Student: The target is protein SRC2 from rosids: MEQRTLKLKLISAKDLKDVNFISKMDVYAVVSLQGDDSHGKQKTKTKVAKDCGTHPTWNFPMKFTLDELLLNRLSLEFKLVCDRSLGDKDIGQVVVPVKELFDSVAAAAADPNSMKFIAYQVRKPSGKPKGELHFSYKFGDKVPFPVTAARREGL

The starting minibinder is: NDSDENYTPQQLAAEILYELIDPYAKRIESLTPEEKEILIMLARMFIALSDDEAANRKMRKILRRVEAQ

Backbone model:
Amino acid sequence: MEQRTLKLKLISAKDLKDVNFISKMDVYAVVSLQGDDSHGKQKTKTKVAKDCGTHPTWNFPMKFTLDELLLNRLSLEFKLVCDRSLGDKDIGQVVVPVKELFDSVAAAAADPNSMKFIAYQVRKPSGKPKGELHFSYKFGDKVPFPVTAARREGL
Amino acid sequence: NDSDENYTPQQLAAEILYELIDPYAKRIESLTPEEKEILIMLARMFIALSDDEAANRKMRKILRRVEAQ
């Protein structure tokens, strides 16, 4: 039983829904790992891309610890949010199965020390598509589970 | 914006005022005296037009903070 690091850089988005009437949006992202409670909540908030409008750039690195036994149920949720002083407004989201990212690297026979670049379509709260999210990622080295966690997983 | 939002003229005016207010509110610690006067005027107009009590409470908090500077 093993766990593994996912290293991710949230690069940018483009052609997002503009949720403002007259002003350029300030945009941040909240990225969370879904499907595993054993490592606590893994959630990362980017810095705000100020005055970016519909094309934010962050180049924001982050890491997640993955339980490889749960790979088929893990997903990354990217929530894109317009930063507003009196109440943030949702722009859209991307939900990515981690298995899909893993298989994409395996199929490419890529250099394990290089990042893979990928784009996903953004979905508005209505469910309609608008915009793209761009990130890069790689999987890190395998590490053993702590002894206590390995005994629980072995049941 | 998406077509599933339906604004009265009053609600639209309040939303536009909110968008004018937001840049000042984000840098409230560094406003010039003139910018403070503009923010106070816009915030009072927002409260006069808006029927959203939660938004109005937040806007009154902004007013108190600027006036305390």

Tutor: The structures and outcomes here all come from computer prediction, with no binding ever measured.

Student: What happens with aspartate in place of the binder's Ser3, glutamate in place of Tyr18 and arginine in place of Lys58?

Tutor: Ser3, in a loop, has no steady contact. Tyr18, in helix 1, lies against the target's Arg84 and Leu86 and hydrogen-bonds to the backbone of Leu86 and Gly87. Lys58, in helix 3, also holds that leucine. This variant is far superior by the score and becomes the baseline. Asp3 forms a salt bridge with the target's Lys124, Glu18 bridges to its Arg84, and Arg58 keeps the lysine's contacts. Acids probably suit this basic surface, though no single change can take the credit.

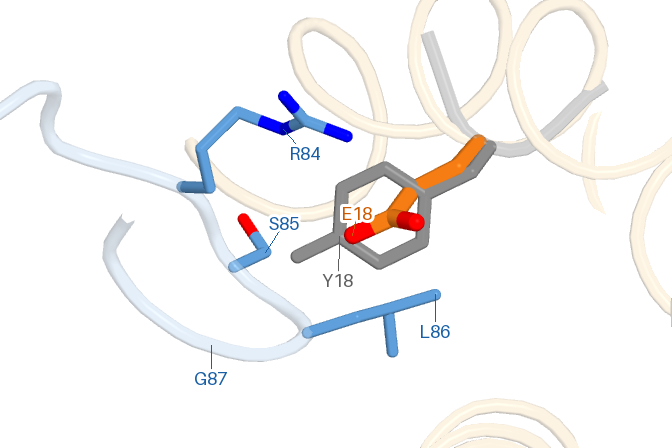
Glutamate (orange) in place of Tyr18 (gray), with the target's Arg84, Ser85, Leu86 and Gly87 (blue). Here and below, any dashes link polar atoms that lie close in one sampled model; a bond that most other predictions lack is treated as absent in the text.

Student: What about isoleucine in place of Pro23?

Tutor: That helix 1 proline makes no lasting target contact. The change is predicted to strengthen binding, so it is kept. Ile23 rests against the target's Ser23, and the binder's Ile21 now reaches the target's Leu86. Removing a proline may also steady the helix.

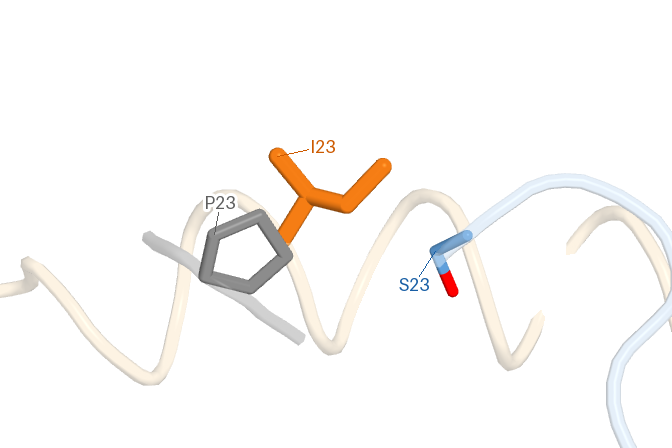
Isoleucine in place of Pro23, beside the target's Ser23.

Student: And serine in place of Asn1, with aspartate in place of Glu15?

Tutor: Asn1 has no steady contact in this baseline, while Glu15 touches the target's Phe21 and bridges to its Arg84 and Lys89. The modelled interaction gets much weaker, so the baseline stays. Asp15 loses the Arg84 bridge, perhaps because it is too short to span both charges, though Ser1, still unengaged, may contribute.

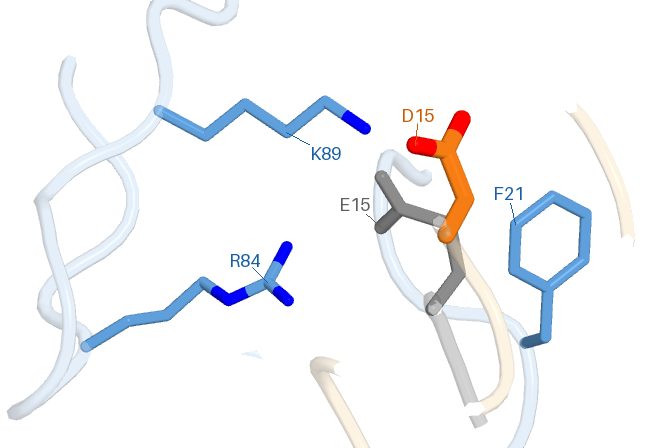
Aspartate in place of Glu15, with the target's Phe21, Arg84 and Lys89.

Student: How does valine in place of Asp3 fare, with aspartate in place of Glu18?

Tutor: Asp3 no longer has a steady partner, and Glu18 contacts the target's Arg84 and Leu86. The pair is predicted to impair binding greatly and is dropped. Val3 is unengaged and Asp18 keeps both contacts, but the binder's Lys26 loses its salt bridge and packing with the target's Asp83. A shorter acid might shift the helix, though neither change is isolated.

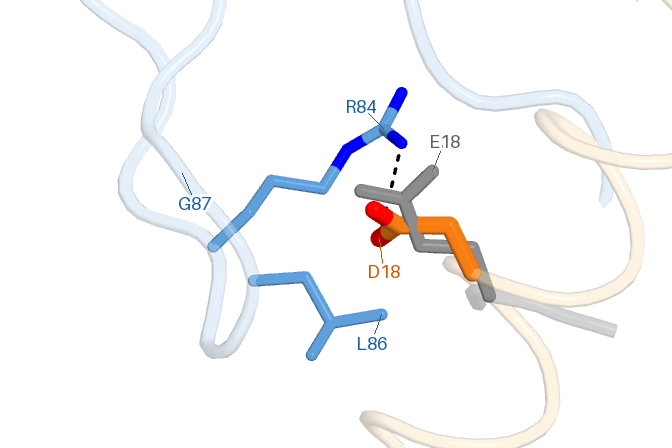
Aspartate in place of Glu18, near the target's Arg84, Leu86 and Gly87.

Student: What of glutamine in place of Glu19 and alanine in place of Met59?

Tutor: Glu19 nestles against the target's Asn20, Phe21 and Ile22, hydrogen-bonding to the backbone from Phe21 to Ser23 and to that serine's side chain. Met59, in helix 3, touches the target's Leu86. The modelled interaction gets stronger, and both changes join the baseline. Gln19 keeps the packing and bonds to the backbone of the target's Val19, Phe21 and Ile22, while Ala59 still meets Leu86. An amide can both donate and accept hydrogen bonds, which may suit this loop, but the alanine could also be responsible.

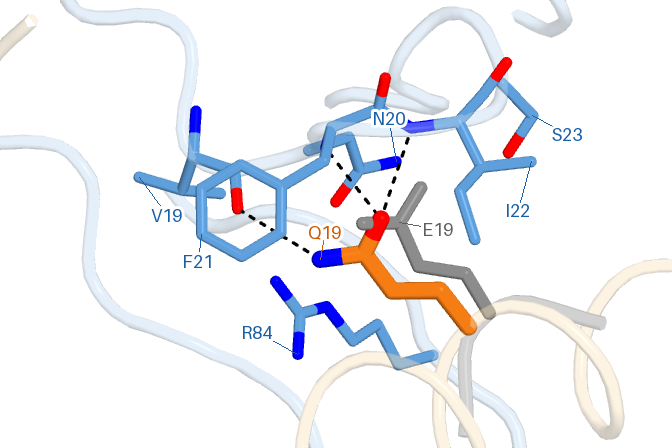
Glutamine in place of Glu19, with the target's Val19 through Ser23 and Arg84.

Student: Does isoleucine in place of Leu17 matter?

Tutor: Leu17 is in helix 1, without a steady target contact. The variant is level by the score and is not kept. Isoleucine finds no partner either.

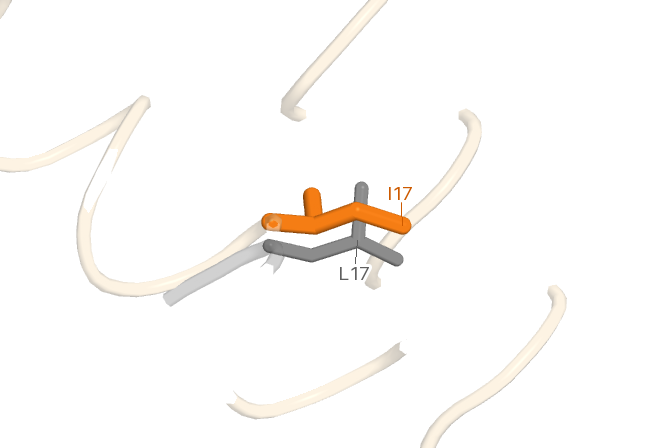
Isoleucine in place of Leu17, with no target residue close enough to show.

Student: And glutamine in place of Ile21?

Tutor: Ile21 leans on the target's Leu86. This variant is far inferior by the score and is discarded. Its placement on the target is too uncertain to read contacts from. Plausibly, a polar amide is a poor substitute in a hydrophobic patch.

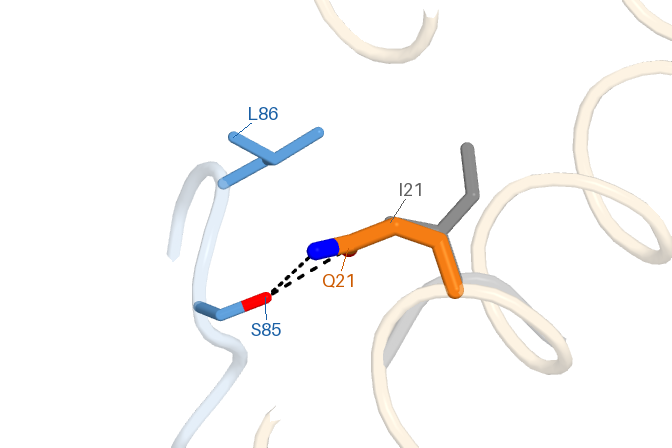
Glutamine in place of Ile21, near the target's Ser85 and Leu86.

Student: Suppose isoleucine in place of Leu17 comes with tyrosine in place of Phe46?

Tutor: Leu17 lacks a target partner, while Phe46, in helix 2, touches the target's Leu86. Predicted binding is about the same, so the baseline stands. Tyr46 preserves the contact, suggesting either ring serves.

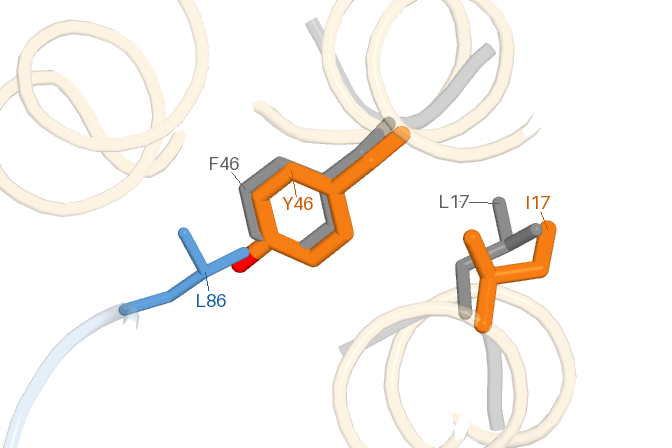
Tyrosine in place of Phe46 and isoleucine in place of Leu17, with the target's Leu86.

Student: What if that tyrosine comes with arginine in place of Lys61?

Tutor: Unlike Phe46, Lys61 in helix 3 has no steady target contact. The modelled interaction hardly changes, and neither change is kept. Tyr46 again meets the target's Leu86, although Ala59 loses that contact, and Arg61 gains none.

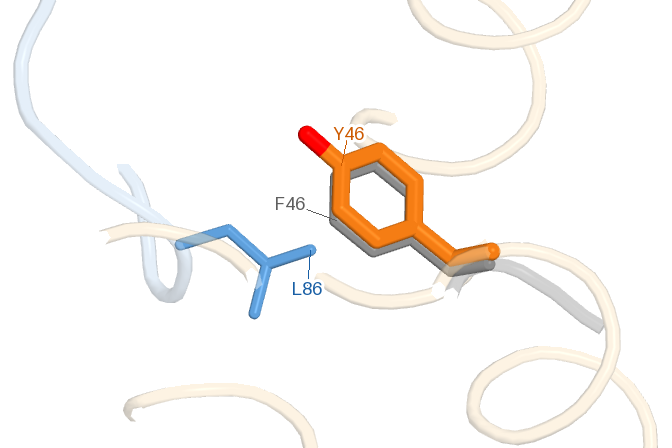
Tyrosine in place of Phe46, beside the target's Leu86.

Student: How about arginine in place of Lys36?

Tutor: This helix 2 lysine does not engage the target. The variant is comparable by the score and is set aside. Arg36 is equally unengaged. The binder's Asp2 loses a salt bridge to the target's Lys17, apparently at little cost.

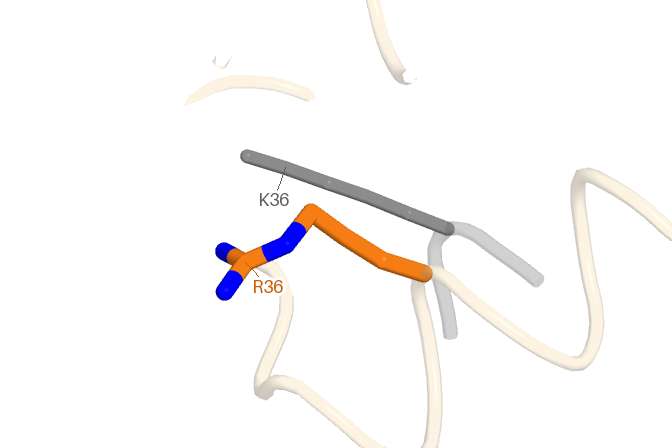
Arginine in place of Lys36, with no target residue nearby.

Student: And methionine in place of Leu20?

Tutor: Leu20 sits against the target's Ile22. Predicted binding holds steady, and leucine stays. Met20 only grazes Ile22, while the binder's Leu12 settles against the target's Phe21, which might compensate.

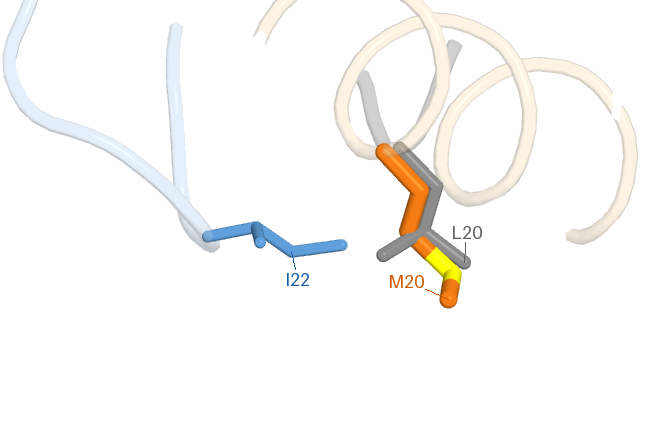
Methionine in place of Leu20, near the target's Ile22.

Student: What about leucine in place of Ala13, isoleucine in place of Leu17 and tyrosine in place of Phe46 together?

Tutor: Of the three, only Phe46 has a steady contact, with the target's Leu86. The modelled interaction is much the same, so nothing is carried forward. Tyr46 keeps that contact, and the two helix 1 replacements make none.

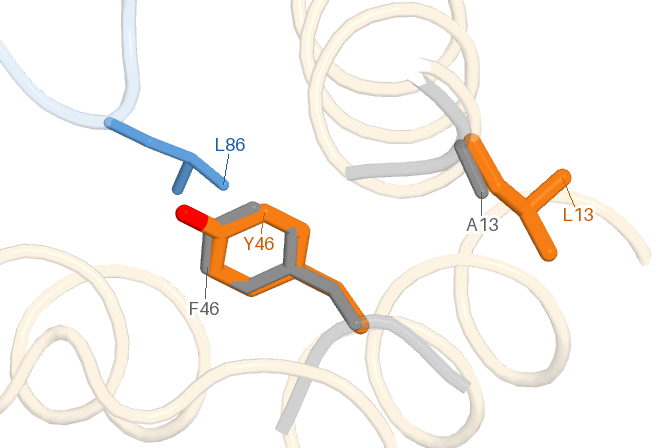
Tyrosine in place of Phe46 and leucine in place of Ala13, with the target's Leu86.

Student: And valine in place of Asn6, lysine in place of Ile40 and glutamate in place of Arg57?

Tutor: These lie in the opening loop, helix 2 and helix 3, all without steady target contacts. The variant ties by the score, leaving the baseline intact. The replacements stay unengaged, which probably explains why even a charge reversal is tolerated.

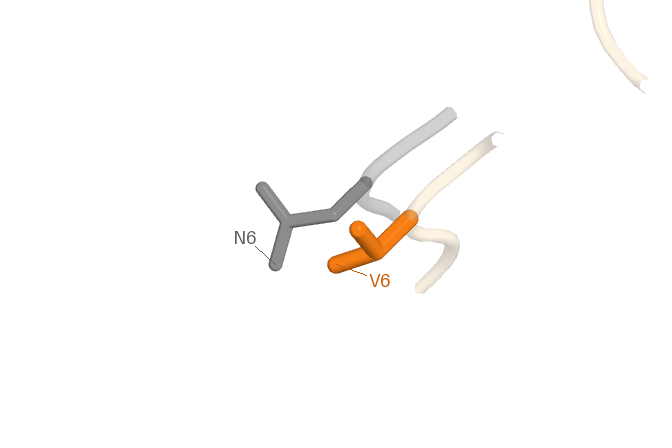
Valine in place of Asn6, with no target residue in range.

Student: What does leucine in place of Ala13 do alone?

Tutor: Ala13 has no target partner. Predicted binding barely moves, and alanine stays. The larger side chain still finds no steady hold.

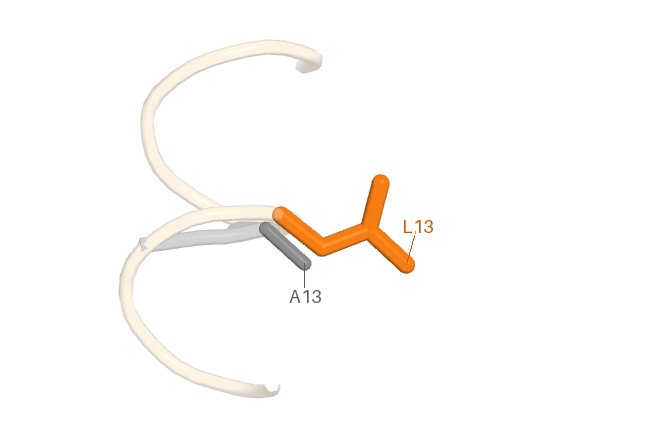
Leucine in place of Ala13, with no target residue nearby.

Student: And that leucine together with arginine in place of Lys36?

Tutor: Neither original residue engages the target. The pair is on par by the score and is not adopted. As with each change alone, neither replacement makes a lasting contact.

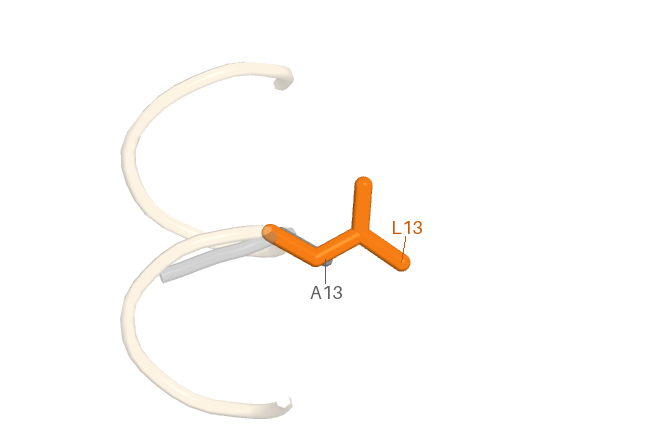
Leucine in place of Ala13, with no target residue close enough to show.

Student: What about serine in place of Leu12 and glutamine in place of Asp22?

Tutor: Leu12 brushes the target's Phe21. Asp22 rests on the target's Arg84 and hydrogen-bonds to its Ser85, but lies near its like-charged Asp26. The changes are predicted to weaken binding sharply and are dropped. Gln22 removes the repulsion and keeps the other contacts, yet Ser12 loses touch and the binder's Glu15 loses both salt bridges. That loss may explain the result, though either change could cause it.

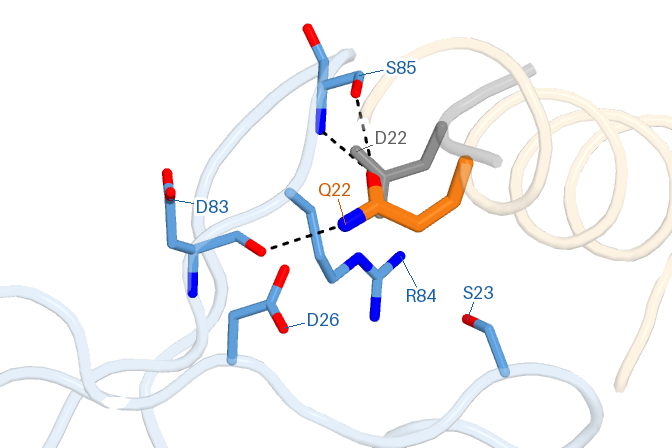
Glutamine in place of Asp22, with the target's Ser23, Asp26, Asp83, Arg84 and Ser85.

Student: Which design is best overall?

Tutor: The baseline carrying Asp3, Glu18, Gln19, Ile23, Arg58 and Ala59 has a confidently predicted interface and is far superior to the start by the score: NDDDENYTPQQLAAEILEQLIDIYAKRIESLTPEEKEILIMLARMFIALSDDEAANRRARKILRRVEAQ

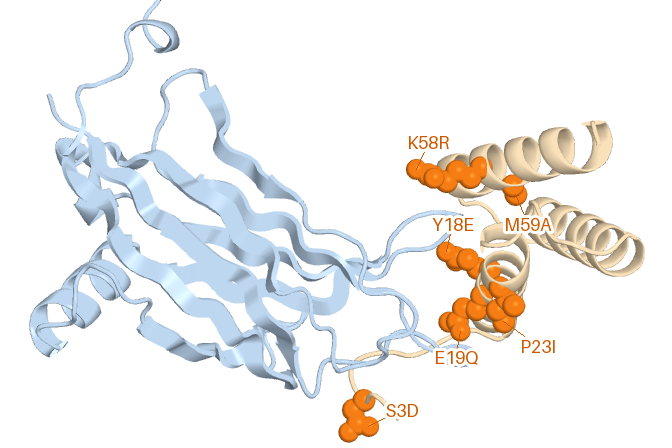
The final complex, with the target pale blue, the binder pale orange and the changed side chains as orange spheres.

Student: So what does this target want from a binder?

Tutor: The predictions favor a binder whose first helix grips two target loops. At one, Glu15 and Glu18 pair with the target's Arg84, Glu15 also reaches its nearby Lys89, Asp22 bonds to its Ser85, and Lys26 pairs with its Asp83 and Asp26. The binder's Ile21, Phe46, Arg58 and Ala59 surround the target's Leu86, with tyrosine tolerated at 46. At the other loop, Gln19 bonds to the target's backbone, while Leu20 and Ile23 supply nonpolar contact with its Ile22 and Ser23.

They disfavor glutamine at binder position 21 and proline at 23. Shorter acids at 15 or 18, and serine at 12 with glutamine at 22, also look risky, although those changes appear only in pairs.